The target is a DUF2218 domain-containing protein from Brevibacterium.

Target sequence: MTEDNAAVAQTPETPTSPVNHHIPHTVESRALVPTERPGRYGKQLAAHMGRKVPATWDEVTQTGVITFFDEAARARLAATDDGLDMTMTAIDAAALDRFEWVLGIHLIRFGAREDMECHWIRSDGAPGTSQTPHDLEERAKEKAAQKEAAQQQES

Starting binder sequence: SAEEYLDEYIEMFRSSLEEFIQFLRENPDPEKNARRTRSYIGFFDWLLDEIREAAEEAKEEEEEEQ

Here is the predicted structure of the unmutated complex.
């Protein structure tokens, strides 16, 4: 039968300081980003993050994993027929918000020609953060207006 | 444009630094705040590199438009 590999005990390693530092992730959000090229953008996102954090993309399964700073958050990416599916878990709500932004801002940058938008939804159904080209454009207009007003006040 | 993304990174840095400062005020015990502090520091280190790269791209885009 199939019991020959399942019964192996894990007793030789007495827990020490490294293992007891695993902080459970207590909050979760998800974003499904519609796109014709979910595999391309998922791979691109993992490659970009992988310059600084552990990140992998599996070409066979069309999935990826990104692990953020001391495991404060972890993202799972999947290319699906409906788009790029991203699930984020984190140690708290502040980390969740921060790393939602990290993935979303880069995704809309990579997919700017397609006007991609990223809207996160918390596991309890409440809205998470969003990253959209429109919001970025509106902030840029506001900053330009503030800069012009400040320059007029210097005289 | 690259300048618009640069501004987004800079604002995230500013707001995240304010969050970190407030976190430290509320959690002054270094043994209890150490992991969260390391996570913030790692994020800032990453974000500063993103800012440098975005600033170089914004400068290059401006020169190419000349």
């Amino acid at each position: 039968m199939t019991e020959d590999n399942a019964a192996v005990a894990q007793t030789p390693e007495t827990p020490t300081s490294p293992v007891n530092h695993h902080i459970p992730h207590t909050v979760e959000s998800r974003a499904l980003v519609p796109t014709e090229r979910p595999g391309r953008y998922g791979k691109q996102l993992a490659a970009h993050m992988g310059r600084k954090v552990p990140a992998t993309w599996d070409e066979v399964t069309q999935t990826g994993v990104i692990t953020f700073f001391d495991e404060a958050a972890r993202a799972r990416l999947a290319a699906t027929d409906d788009g790029l599916d991203m699930t984020m878990t984190a140690i708290d709500a502040a980390a969740l918000d921060r790393f939602e932004w990290v993935l979303g801002i880069h995704l809309i940058r990579f997919g700017a020609r397609e006007d991609m938008e990223c809207h996160w939804i918390r596991s309890d159904g409440a809205p998470g953060t969003s990253q959209t080209p429109h919001d970025l454009e509106e902030r840029a207009k506001e900053k330009a207006a503030q800069k012009e007003a400040a320059q007029q006040q210097e005289s | 444009s690259a300048e618009e993304y640069l501004d987004e990174y800079i604002e995230m840095f500013r707001s995240s630094l304010e969050e970190f400062i407030q976190f430290l005020r509320e959690n002054p015990d270094p043994e209890k705040n150490a992991r969260r502090t390391r996570s913030y520091i790692g994020f800032f280190d990453w974000l500063l590199d993103e800012i440098r790269e975005a600033a170089e791209e914004a400068k290059e885009e401006e020169e190419e438009e000349q």

All structures and binding effects described here come from computation, and none has been measured.

## Variant 1

Phe43Ile underperforms the starting design in silico. In the binder's second helix, Phe43 lies against target Phe69, Arg98, Phe99 and Val102. Isoleucine keeps the other contacts but misses Val102, suggesting that a shorter, branched side chain fills this largely hydrophobic site less well.

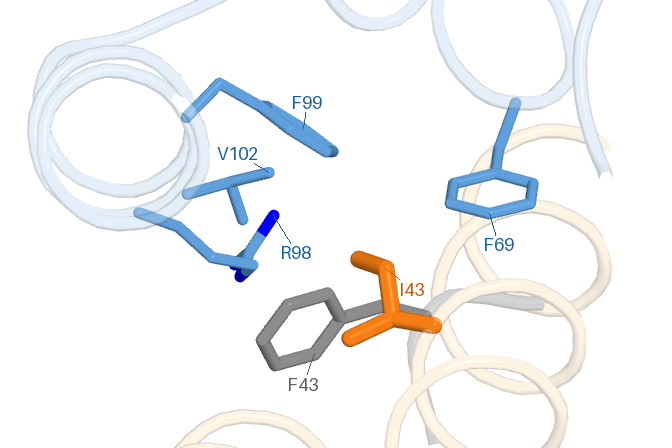
Phe43Ile is shown with target Phe69, Arg98, Phe99 and Val102, the old side chain in gray, the new in orange and the target's residues in blue. The close-ups each come from a single predicted structure, whose polar contacts are dashed; the discussion ignores those that don't recur across predictions.

## Variant 2

Phe43Leu/Asp49Phe/Glu53Gln is far less likely to bind than the parent, by the model. Binder Leu43 reaches neither Phe99 nor Val102 of the target. Further along the second helix, Phe49 rests against target Arg51 and Lys52 but gives up the salt bridge to Lys52, while Gln53 only grazes Arg51, the former charge partner of Glu53. Poorer packing and lost charge pairing may both contribute.

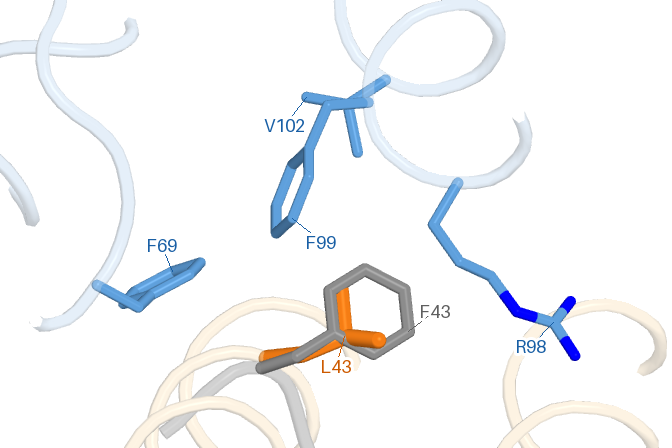
Phe43Leu is shown with target Phe69, Arg98, Phe99 and Val102.

## Variant 3

Glu8Leu/Phe43Leu/Glu50His underperforms by a wide margin in silico. In the binder's first helix, Leu8 trades contact with target Ile105 for Trp101 and forfeits the salt bridge to Arg139. Binder Leu43 retains only target Phe69, although His50 preserves the hydrogen bonds to target His48 and His106. The individual costs cannot be separated.

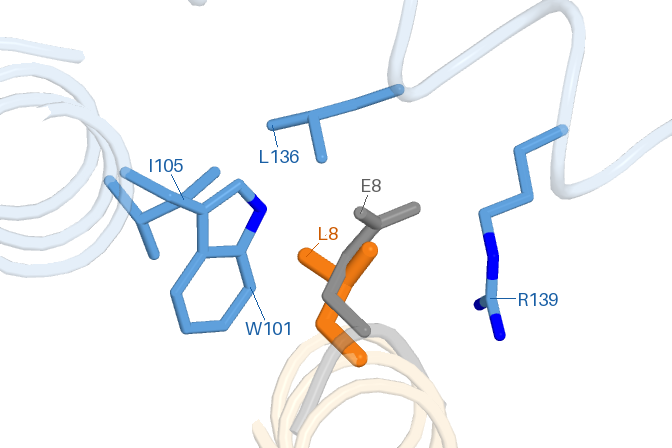
Glu8Leu is shown with target Trp101, Ile105, Leu136 and Arg139.

## Variant 4

Trp46Tyr outperforms the parent in silico. Like tryptophan, tyrosine at this second-helix position sits against target Met49, Lys52, Phe69, Val102 and His106, and it adds a hydrogen bond to His106. A ring that keeps the packing while offering a hydroxyl plausibly suits this partly polar site. The gain comes even though binder Tyr9 loses its own hydrogen bond to His106 and binder Glu57 its salt bridge to target Arg109. This variant becomes the parent.

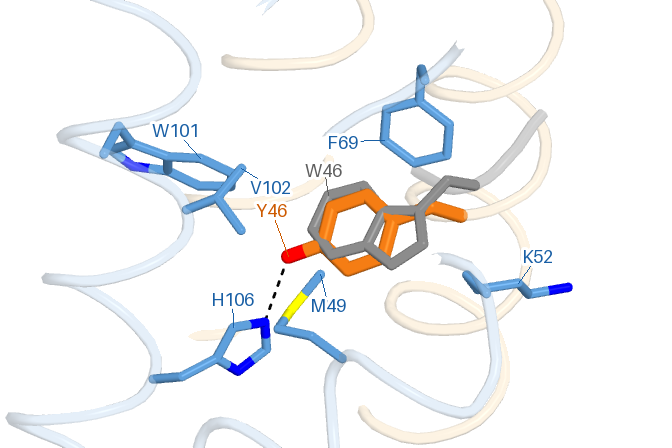
Trp46Tyr is shown with target Met49, Lys52, Phe69, Trp101, Val102 and His106.

## Variant 5

Met12Val leaves predicted binding about the same. Either side chain at this first-helix position touches target Trp101, so methionine's length seems unnecessary. Binder Glu8 gains packing and a hydrogen bond with Trp101, while binder Tyr9 loses contact with target His106. The parent is retained.

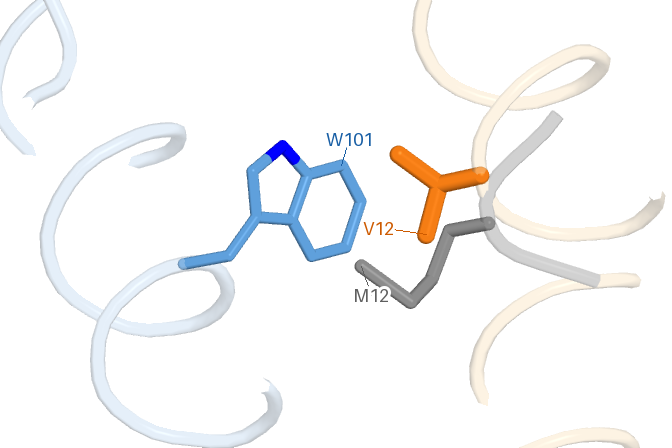
Met12Val is shown with target Trp101.

## Variant 6

With Asp7Leu/Met12His/Arg36Leu, the model makes binding much less likely. Binder Leu7 contacts target Ala140 and Lys143 but cannot form aspartate's salt bridge to the lysine. Binder Leu36 likewise stays against target Ile91 without the salt bridge to Asp92, and binder His12 adds a hydrogen bond to target Trp101. The lost charge pairs may matter together, but the contacts do not single out a cause.

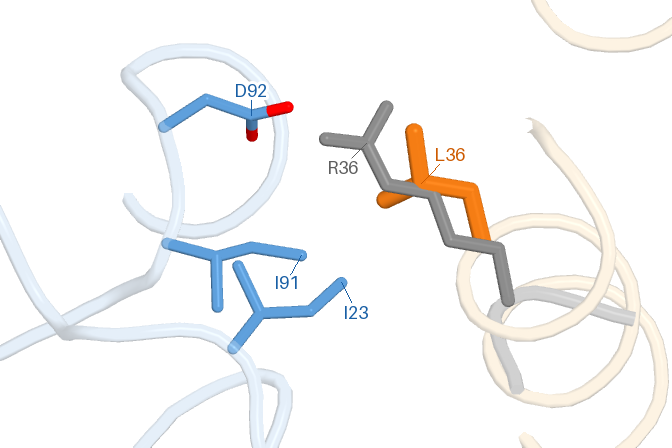
Arg36Leu is shown with target Ile23, Ile91 and Asp92.

## Variant 7

Tyr5Gln/Ser39Glu/Glu53Lys heavily underperforms the parent in silico. Binder Gln5 hydrogen-bonds to target Arg109 but abandons tyrosine's hydrophobic contacts with Ile105, Ile108 and Leu136. Binder Glu39 gains a salt bridge to target Arg98, losing serine's packing and backbone hydrogen bond with Phe69. Binder Lys53 puts a positive charge beside target Arg51, where an attraction used to be. Any of these could contribute to the drop.

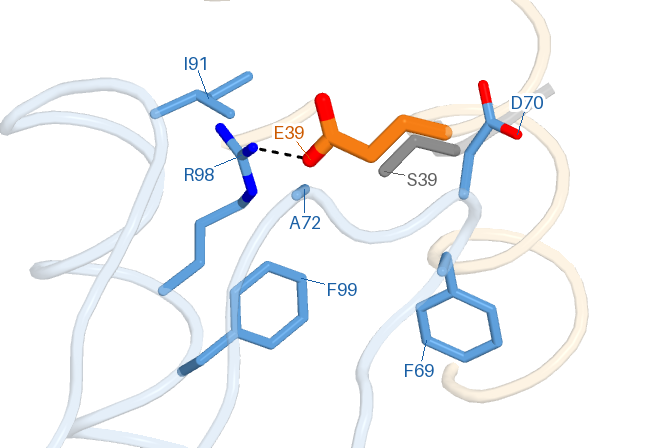
Ser39Glu is shown with target Phe69, Asp70, Ala72, Ile91, Arg98 and Phe99.

## Variant 8

Phe43Leu alone makes the design far less likely to bind, by the model. Leucine holds on to target Phe69 but loses Arg98, Phe99 and Val102. Hydrophobic character is apparently insufficient without the ring's reach and flat face. This edit may therefore account for much of the decline in variants 2 and 3, although their parent differed.

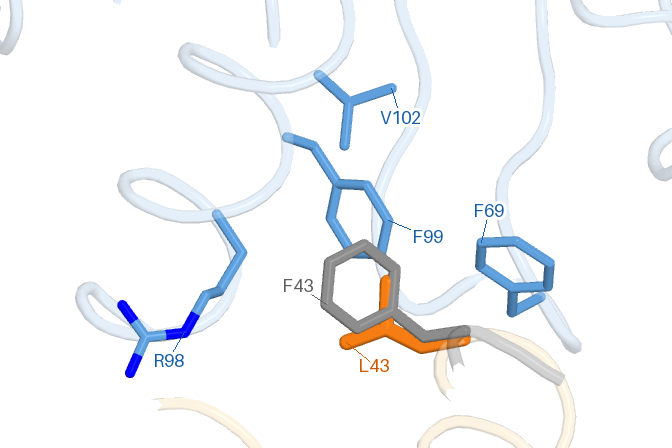
Phe43Leu is shown with target Phe69, Arg98, Phe99 and Val102.

## Variant 9

Arg36Ile performs on a par with the parent in silico. At this second-helix position, isoleucine loses the salt bridge to target Asp92, keeps Ile91 and adds Ile23. The extra hydrophobic contact may offset the missing charge pair, which appears dispensable by itself. The edit is not kept.

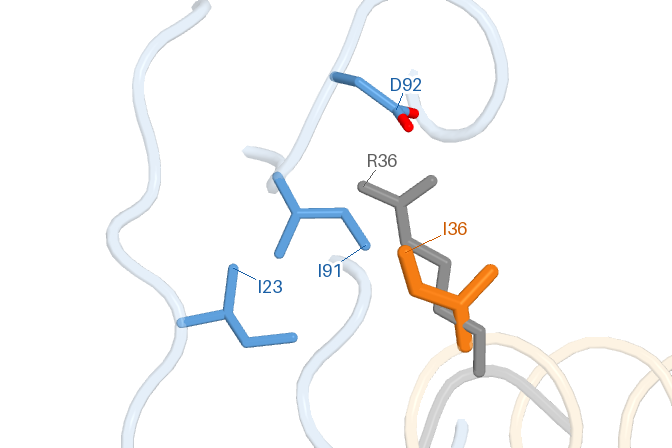
Arg36Ile is shown with target Ile23, Ile91 and Asp92.

## Variant 10

Glu4Gln is about as likely to bind as the parent, by the model. Near the start of the first helix, glutamine maintains contact with target Ala140 and adds a hydrogen bond to Glu137. That bond, possibly exposed to competing water, brings no clear advantage, and the parent stands.

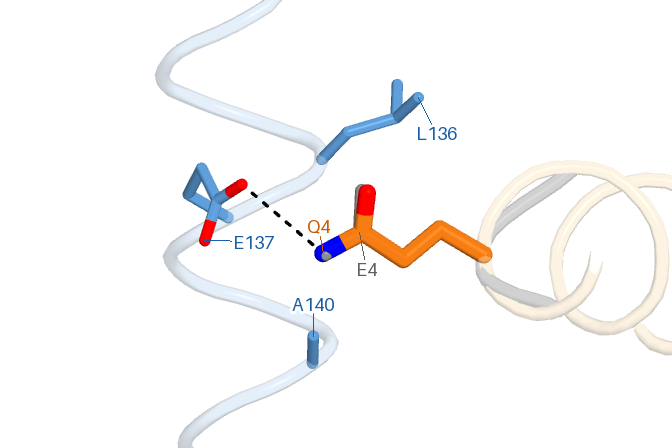
Glu4Gln is shown with target Leu136, Glu137 and Ala140.

## Variant 11

Met12Glu makes little difference in silico. Glutamate lies against target Trp101 as methionine does, presumably through its methylene groups. Together with the valine result, this suggests that binder position 12 is permissive in both size and charge. Methionine stays in the parent.

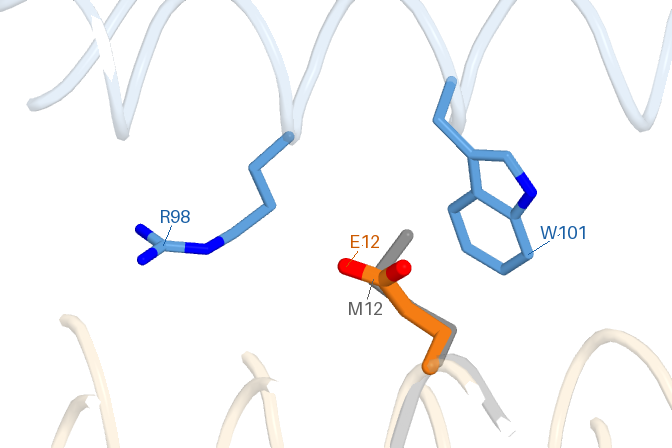
Met12Glu is shown with target Arg98 and Trp101.

## Variant 12

Asp49Tyr lowers the modelled likelihood of binding. Tyrosine still touches target Lys52 and hydrogen-bonds to Arg51, but the salt bridge to Lys52 disappears, as does that between binder Glu53 and Arg51. This basic patch seems to prefer carboxylates to a neutral ring, consistent with the Phe49 in variant 2.

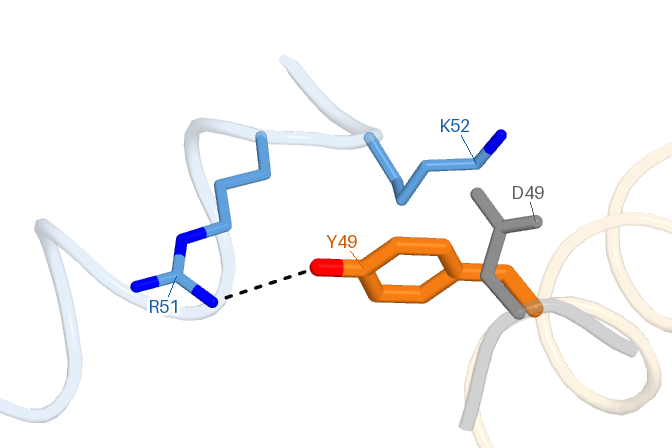
Asp49Tyr is shown with target Arg51 and Lys52.

## Variant 13

Glu53Asp matches the parent in silico. The shorter acid still forms the salt bridge to target Arg51, so side-chain length seems unimportant here when the charge is preserved. The parent keeps Glu53.

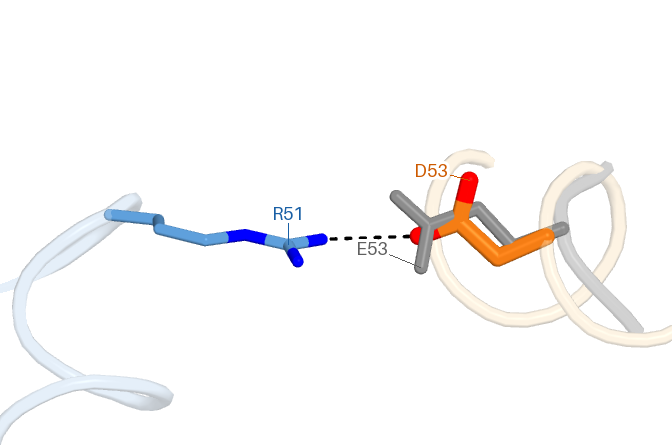
Glu53Asp is shown with target Arg51.

## Variant 14

Glu11Asp/Met12Val/Arg35Gln is more likely to bind than the parent, by the model. Binder Glu11 had no stable target contact, whereas Asp11 takes over the salt bridge to target Lys143 from binder Asp7. Val12 stays against target Trp101, and binder Glu8 again gains a hydrogen bond to that residue.

In the second helix, Gln35 hydrogen-bonds to the backbone of target Ile23 and Asp70, where arginine bonded to that of Asp70 and Glu71. An amide can both donate and accept hydrogen bonds, which may suit these loops. Met12Val was neutral alone, pointing toward the other edits or the combination, but neither of those edits is isolated. All three are carried forward.

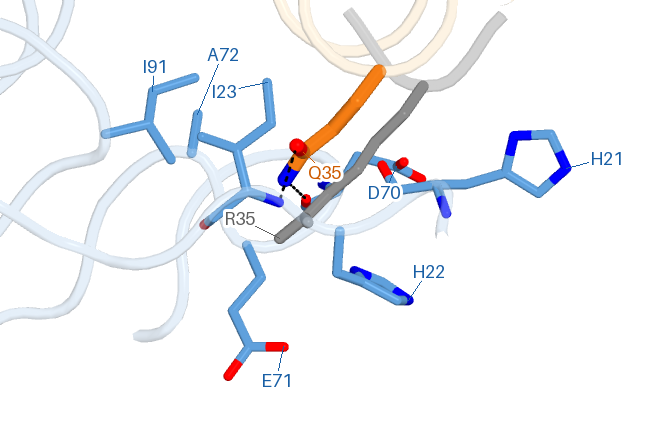
Arg35Gln is shown with target His21, His22, Ile23, Asp70, Glu71, Ala72 and Ile91.

## Variant 15

Tyr9Phe/Asp11Glu/Glu19Asp neither outperforms nor underperforms the new parent in silico. Binder Phe9 keeps target Trp101 and Ile105 and adds His106, while Glu11 preserves the salt bridge to target Lys143. Binder Asp19 loses glutamate's salt bridge to target Arg98. These first-helix changes are either minor or mutually offsetting, and none is kept.

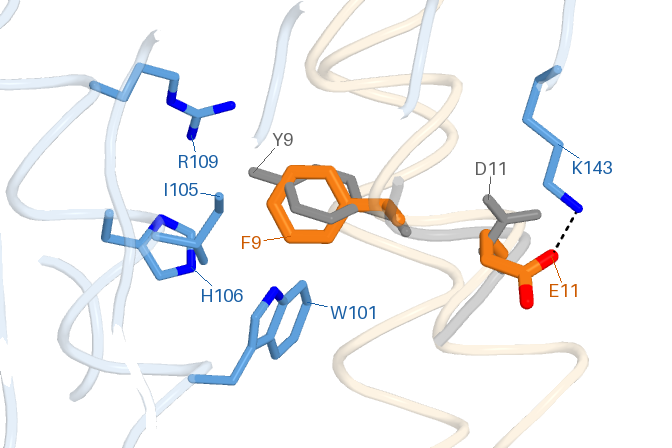
Tyr9Phe and Asp11Glu are shown with target Trp101, Ile105, His106, Arg109 and Lys143.

## Variant 16

Phe43Leu underperforms this parent in silico. Leucine keeps target Phe69 and Arg98 but loses Trp101 and Val102, and binder Glu50 loses its contacts with target His48 and His106. Every replacement tried at position 43 misses Val102, supporting the inference that the site needs the ring's reach.

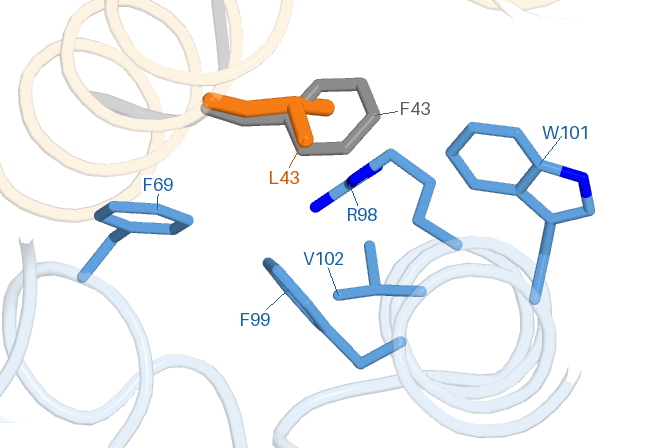
Phe43Leu is shown with target Phe69, Arg98, Phe99, Trp101 and Val102.

## What the predictions favor

The best design is variant 14, which carries Glu11Asp/Met12Val/Arg35Gln/Trp46Tyr and outperforms the starting design in silico, with a confidently predicted interface.

Final binder sequence: SAEEYLDEYIDVFRSSLEEFIQFLRENPDPEKNAQRTRSYIGFFDYLLDEIREAAEEAKEEEEEEQ

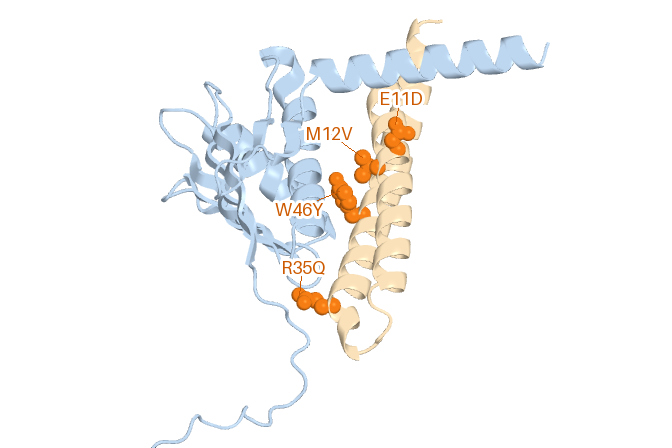
The final complex is shown with the target in pale blue, the binder in pale orange and the side chains that differ from the start as orange spheres.

The predictions favor an aromatic center on the binder's second helix: phenylalanine at 43, spanning target Phe69, Arg98 and Val102, and tyrosine at 46, hydrogen-bonding to target His106. Beside it, they favor aspartate at 49 for target Lys52 and either acid at 53 for Arg51. The best design also places Gln35 and Ser39 against target loop backbone, although neither contribution is isolated.

On the first helix, it sets rings at 5 and 9 against target Ile105 and its neighbors, and acids at 8 and 11 against target Arg139 and Lys143. Binder positions 4, 12 and 36 tolerate the single edits tried.

The clearest changes to avoid are leucine or isoleucine at 43 and tyrosine at 49. On evidence from combined edits only, the predictions also argue against a positive charge at 53, giving up the ring at 5, and removing several salt bridges at once.